Replacements in a minibinder against a DUF2384 domain-containing protein

The target is a DUF2384 domain-containing protein.

Target sequence: MATLLEHLYEGGVVDTADLARVSETNPRSVARWRSKESKPRREAEDRLLELRAVVDLTRTVMSDDAARFWMRSPNPDLGYDKPLDLVAAGQYQRVVDLLLALAEGVTA

Starting binder sequence: DLEALLEIAEARYRQLTLLMVSFPLTGASPEEEAEVLAAFKDVVEVIEAIREALEEEEEEEGEEEEEEEEEEQ

All structures and effects described here come from computation, and none has been measured in an experiment.

In the starting binder, which is the first working design, E10 touches target P76 and hydrogen-bonds to Y80, V21 rests against target V61, L102 and V106, and F40 meets target F69. Is a design with E10K, V21F and F40N predicted to be a poorer binder?

Result: Yes, far poorer. K10 loses the hydrogen bond, F21 additionally reaches target M62 and L99, and binder T17 leaves target L102. N40 still meets target F69. Crowding at position 21 or the loss of the ring at 40 may be responsible.

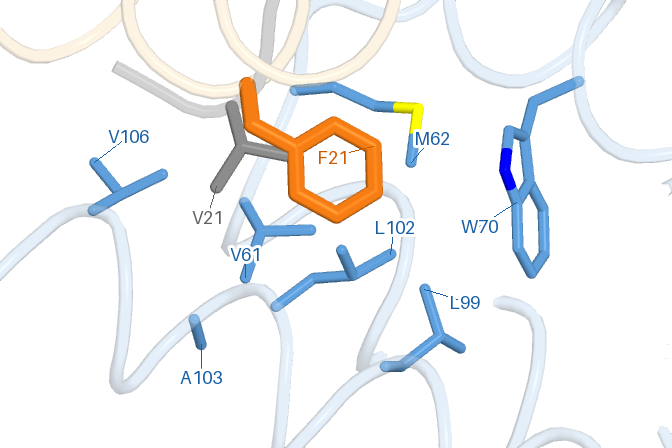
V21F near target V61, M62, L99, L102 and V106, with the old side chain gray, the new one orange and target residues blue. Here and below, any dashes link polar atoms that lie close in one sampled model; the text counts only contacts that most of the models share.

Binder M20, on the first helix, lies against target A66. Is predicted binding better after M20W, or not?

Result: Not better, and in fact much worse. W20 adds contact with target M62, but binder L37 loses target D65 and A66. The bulky ring probably wedges the second helix away from this patch.

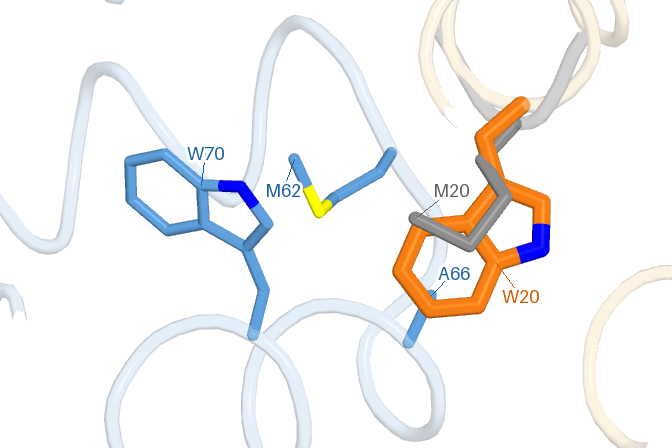
M20W beside target M62, A66 and W70.

On the binder's second helix, K41 touches target F69, V44 touches target F69 and S73, and R51 lies against target Y80. Is it true that K41V, V44Q and R51W would leave binding unaffected?

Result: No, predicted binding drops sharply. V41 and W51 keep their partners, while Q44 hydrogen-bonds to target S73 but leaves F69. Binder E48 also loses target P74. Contacts gained along the first helix apparently fail to compensate, though no single replacement can be blamed.

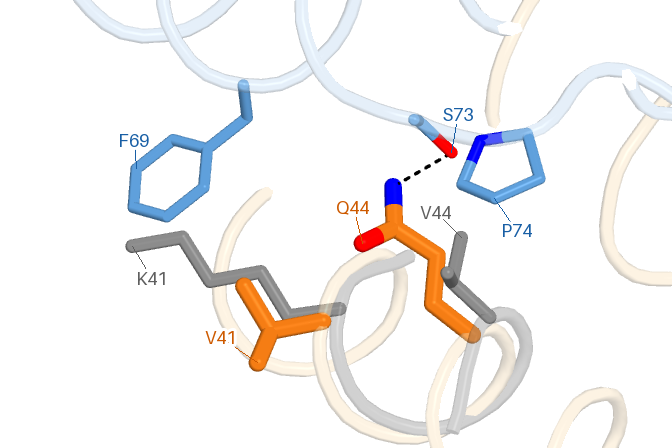
V44Q and K41V near target F69, S73 and P74.

Binder L25 touches target V106. Before L25I goes on an order sheet, is it expected to hurt binding?

Result: No, it is essentially neutral, and the working design keeps L25. I25 touches the same residue, as might be expected of a similar hydrophobic side chain.

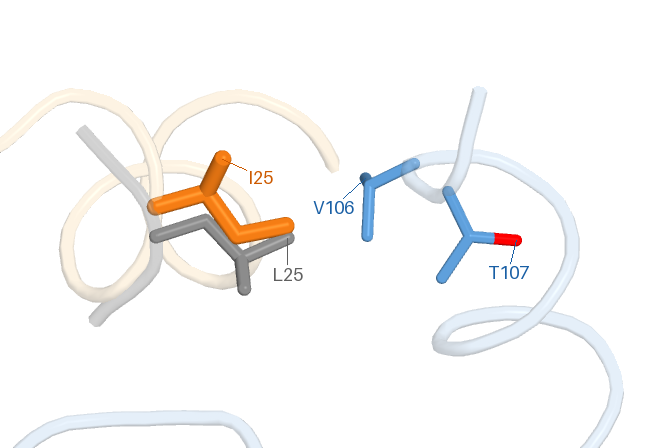
L25I beside target V106 and T107.

Binder V21 sits among target V61, L102 and V106. Is the V21K design modelled as a poorer binder than the working design?

Result: Yes, by a wide margin. K21 keeps these neighbours and adds a hydrogen bond to the backbone of target L102. That bond probably cannot repay the cost of placing a long, charged side chain on a hydrophobic patch. Together with the design carrying F21, this suggests that the site prefers something compact and nonpolar.

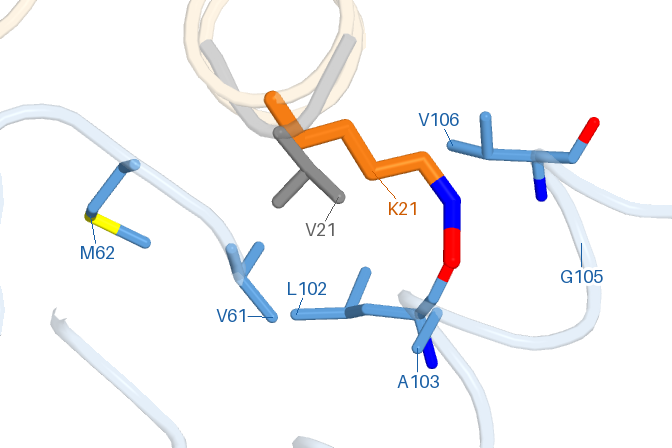
V21K among target V61, L102 and V106.

Binder K41, E48 and R51 lie against target F69, P74 and Y80, respectively. Does computed binding improve with K41Q, E48W and R51S, or not?

Result: It does not, and is far worse. Q41 and W48 keep their partners and binder F40 gains target W70, but S51 hardly reaches target Y80. Long lysine and arginine side chains can lie along aromatic rings, so losing them may be the cost, although the three effects cannot be separated.

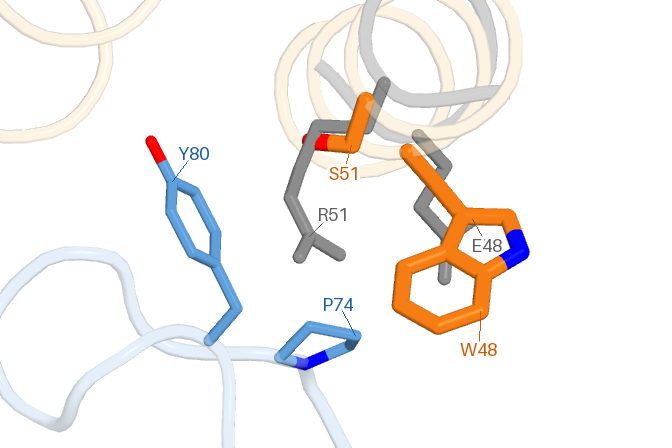
E48W and R51S beside target P74 and Y80.

On the first helix, E10 meets target P76 and Y80, V21 meets target V61, L102 and V106, and P24 meets target V61 and M62. Would E10M, V21M and P24L leave binding as it is?

Result: No, predicted binding falls. All three keep their neighbours, M21 adds target A103, and binder F40 adds target W70, but the hydrogen bond to target Y80 disappears. Extra length at position 21 is again one possible cause. More hydrophobic contact need not mean a better fit.

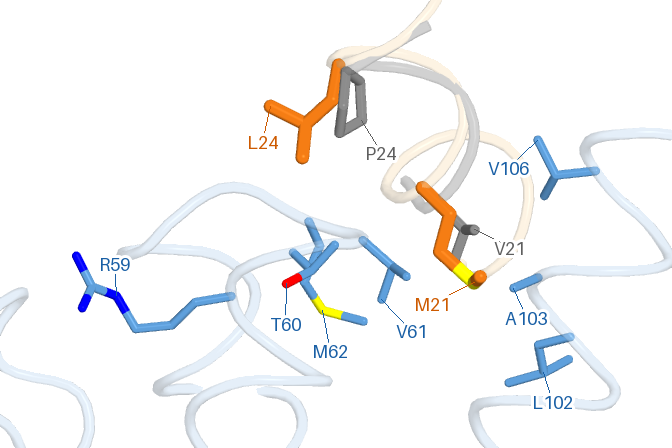
V21M and P24L near target V61, M62, L102, A103 and V106.

Binder E10 hydrogen-bonds to target Y80 beside P76, L25 touches target V106, and E48 touches target P74. Would ordering E10K, L25K and E48K together mean a loss of predicted binding?

Result: No, the set is essentially neutral, and it is not carried forward. K10 retains only target P76, while K25 and K48 merely graze target A103 and P74, respectively. The lost contacts therefore seem dispensable, and E10K looks an unlikely cause of the first design's drop.

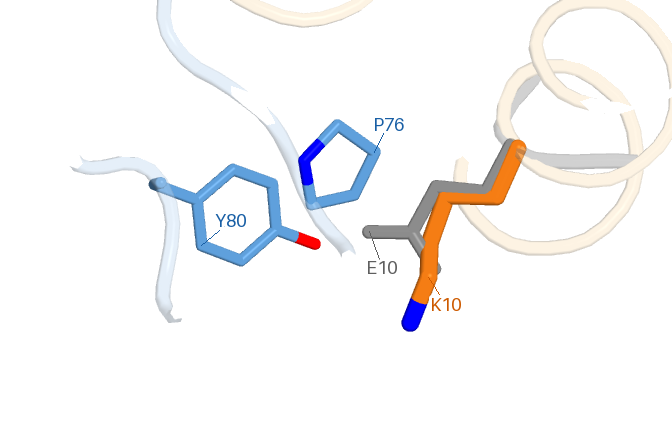
E10K beside target P76 and Y80.

Binder Y13 rests on target N75 and P76 and hydrogen-bonds to N75. Is the Y13H design expected to bind more poorly than the working design?

Result: No, the two are about equivalent, so the working design is unchanged. H13 keeps target P76 but loses N75, and binder F40 gains target W70. A smaller ring against the proline appears to be enough.

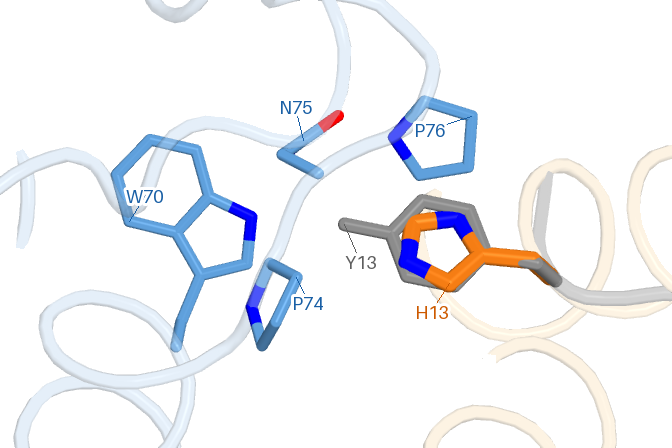
Y13H near target W70, P74, N75 and P76.

Binder P24, late in the first helix, sits against target V61 and M62. Is modelled binding better after P24G, or not?

Result: Better, yes, and P24G enters the working design. G24 only brushes target T60, V61 and M62, but binder L25 now reaches target V61 and binder F40 reaches target W70. Removing the rigid proline may let nearby residues settle against the target. Proline was also absent from the poorer design carrying L24, but other replacements there obscure the comparison.

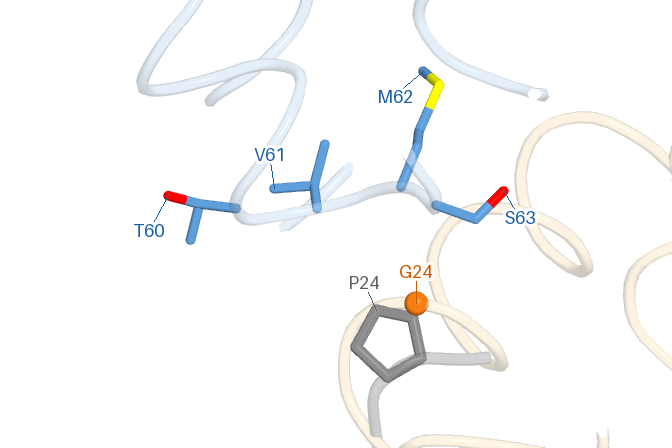
P24G beside target T60, V61, M62 and S63.

In the new working design, Y13 contacts target N75 and P76, G24 skims target T60, V61 and M62, and V36 has no lasting target contact. Is it true that Y13H, G24K and V36A would make no difference to binding?

Result: No, predicted binding rises, and all three are carried forward. K24 lies against target T60, V61 and M62, while binder L25 gives up target V61. H13 keeps only target P76, and A36 makes no steady contact. Lysine's hydrocarbon stem may cover surface that glycine leaves bare, with its charge still exposed to water. Y13H alone was neutral earlier, but neither G24K nor V36A is tested alone, so the credit remains uncertain.

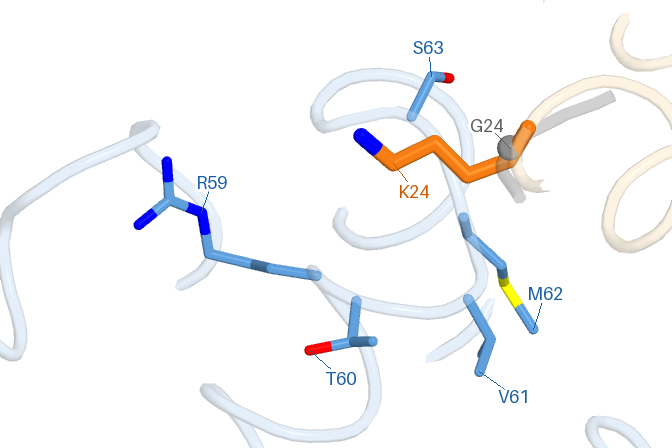
G24K near target R59, T60, V61 and M62.

Binder E64, far along the second helix, has no stable contact with the target. Before E64A is ordered, is it predicted to harm binding?

Result: No, it makes little difference and is not kept. A64 also stays clear of the target, which probably explains why removing the charge does not matter.

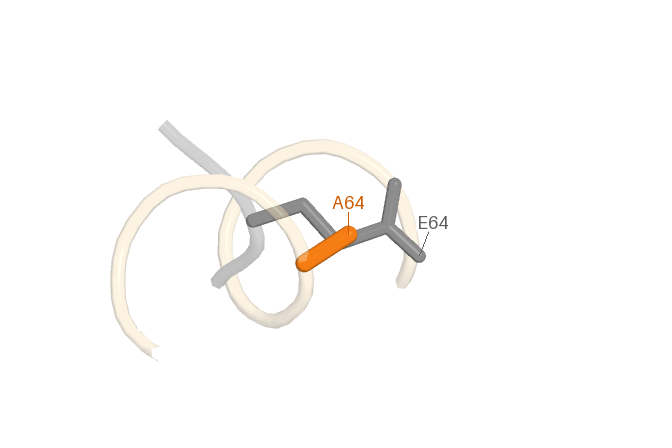
E64A, with the old binder laid onto the new pose and no target residue close enough to draw.

D1 sits in a loop at the binder's tip, away from the target. Does D1G make a poorer predicted binder than the working design?

Result: No, an equivalent one, and D1 stays. G1 is just as detached, so any added flexibility seems not to reach the interface.

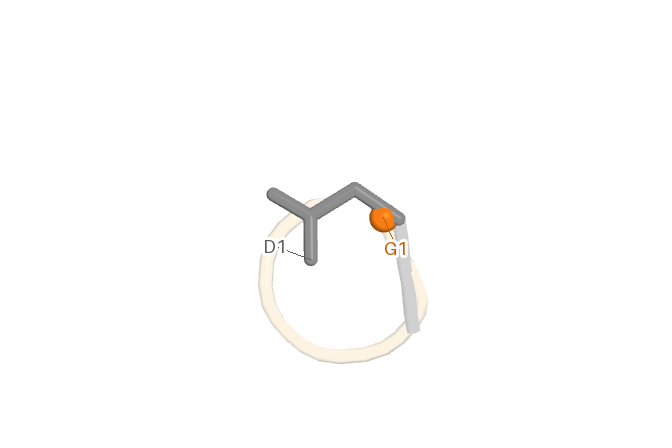
D1G, with no target residue close enough to draw.

Binder A39, on the second helix, makes no steady target contact. Is computed binding better with A39R, or not?

Result: Not better, but roughly unchanged, and A39 is retained. R39 finds no target partner, and binder E48 loses target P74, another sign that this contact may count for little.

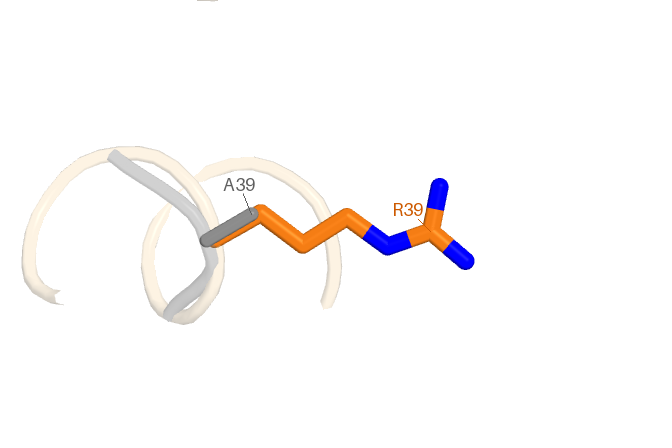
A39R, with no target residue near enough to show.

Binder L6 only grazes target Y80, E10 touches target P76 and hydrogen-bonds to Y80, and K41 lies on target F69. Would binding be unaffected by L6Y, E10L and K41S?

Result: No, it is predicted to fall steeply. Y6 and L10 both lie against target Y80, but the hydrogen bond is gone. S41 scarcely reaches target F69, and binder V44 loses that ring too. Binder L18 and V21 lose target L102 and M62, respectively, although binder K24 gains a hydrogen bond to the backbone of target R59. Uncovering target F69 is a plausible cause. Every design replacing K41 fares much worse, though each has other replacements as well.

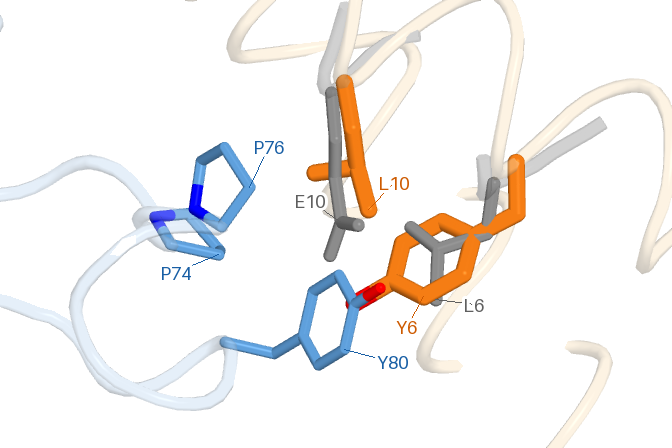
E10L and L6Y near target P74, P76 and Y80, with the old binder laid onto the new pose.

Binder E48 rests against target P74. If E48Q goes on the order sheet, should binding be expected to suffer?

Result: No, the effect is about neutral, and E48 stays. Q48 makes only glancing contact with target P74, and binder V21 loses target M62. Neither a negative charge nor close contact seems necessary at position 48.

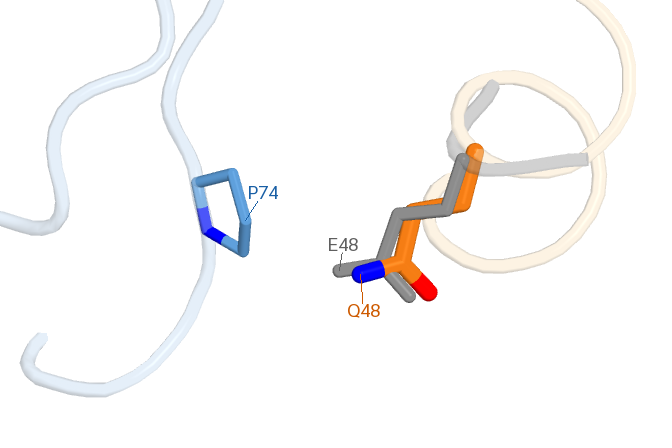
E48Q beside target P74.

Binder E10 touches target P76 and hydrogen-bonds to target Y80. Is the E10V design a poorer binder in the model?

Result: No, it is on a par with the working design, which keeps E10. V10 retains target P76 without the bond to Y80. That bond therefore seems to add little, perhaps because water can satisfy both partners, and the drops in other designs altered here more likely come from their accompanying replacements.

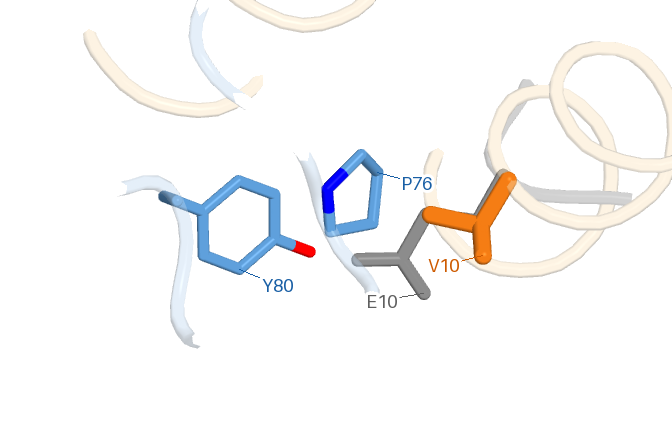
E10V near target P76 and Y80.

Binder H13 rests on target P76, L18 rests on target L102, and E33 just brushes target S63. Is predicted binding better after H13M, L18N and E33Y, or not?

Result: Not better, but much worse. M13 keeps target P76, and Y33 meets target S63 and A66, hydrogen-bonding to the S63 backbone. However, N18 only skims target L102 and V106, binder V21 loses target M62, and binder K24 loses target T60. A polar asparagine may loosen the first helix from the hydrophobic patch, although its effect is not isolated.

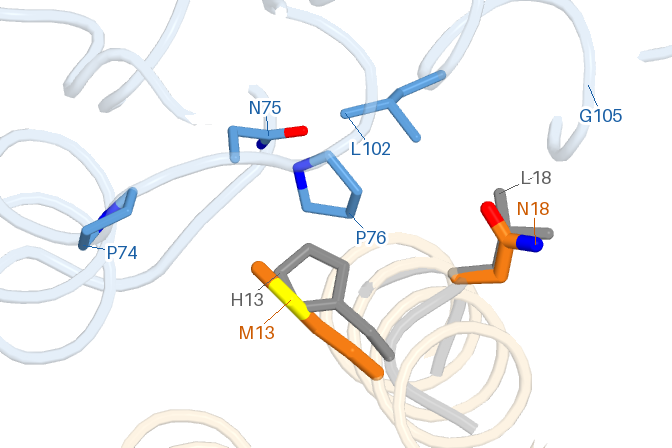
H13M and L18N near target N75, P76 and L102.

The best design overall differs from the start by Y13H, P24K (by way of glycine) and V36A, and it is predicted to bind far better, with a confidently modelled interface.

Final binder sequence: DLEALLEIAEARHRQLTLLMVSFKLTGASPEEEAEALAAFKDVVEVIEAIREALEEEEEEEGEEEEEEEEEEQ

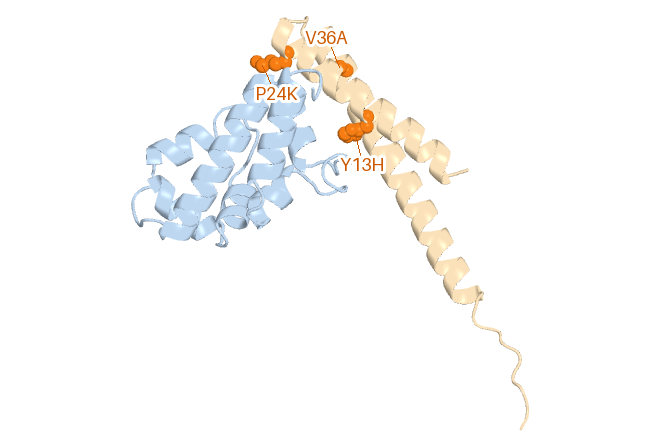
The whole final complex, with the target pale blue, the binder pale orange and the side chains that differ from the start shown as orange spheres.

The predictions favor a binder that covers two largely nonpolar areas of this target. On the first helix, T17 and L18 meet target L102, while V21 meets target V61 and M62. A compact hydrophobic side chain suits position 21, and position 18 probably needs to stay hydrophobic. At position 24, glycine improves on proline, and the best design lays a lysine along target T60, V61 and M62. Either tyrosine or histidine serves at position 13 against target P76.

On the second helix, L37, F40, K41 and V44 surround target F69, with F40 also reaching target W70, while I47 and R51 cover target Y80. The predictions favor keeping these hydrophobic and long basic side chains, although the evidence comes from combined replacements, and L37 and I47 are untested. Binder positions 10, 25 and 48 tolerate several replacements, and those tried at 1, 39 and 64 change little. The clearest things to avoid are lysine at binder position 21 and tryptophan at 20, each of which adds an interaction yet sharply lowers predicted binding.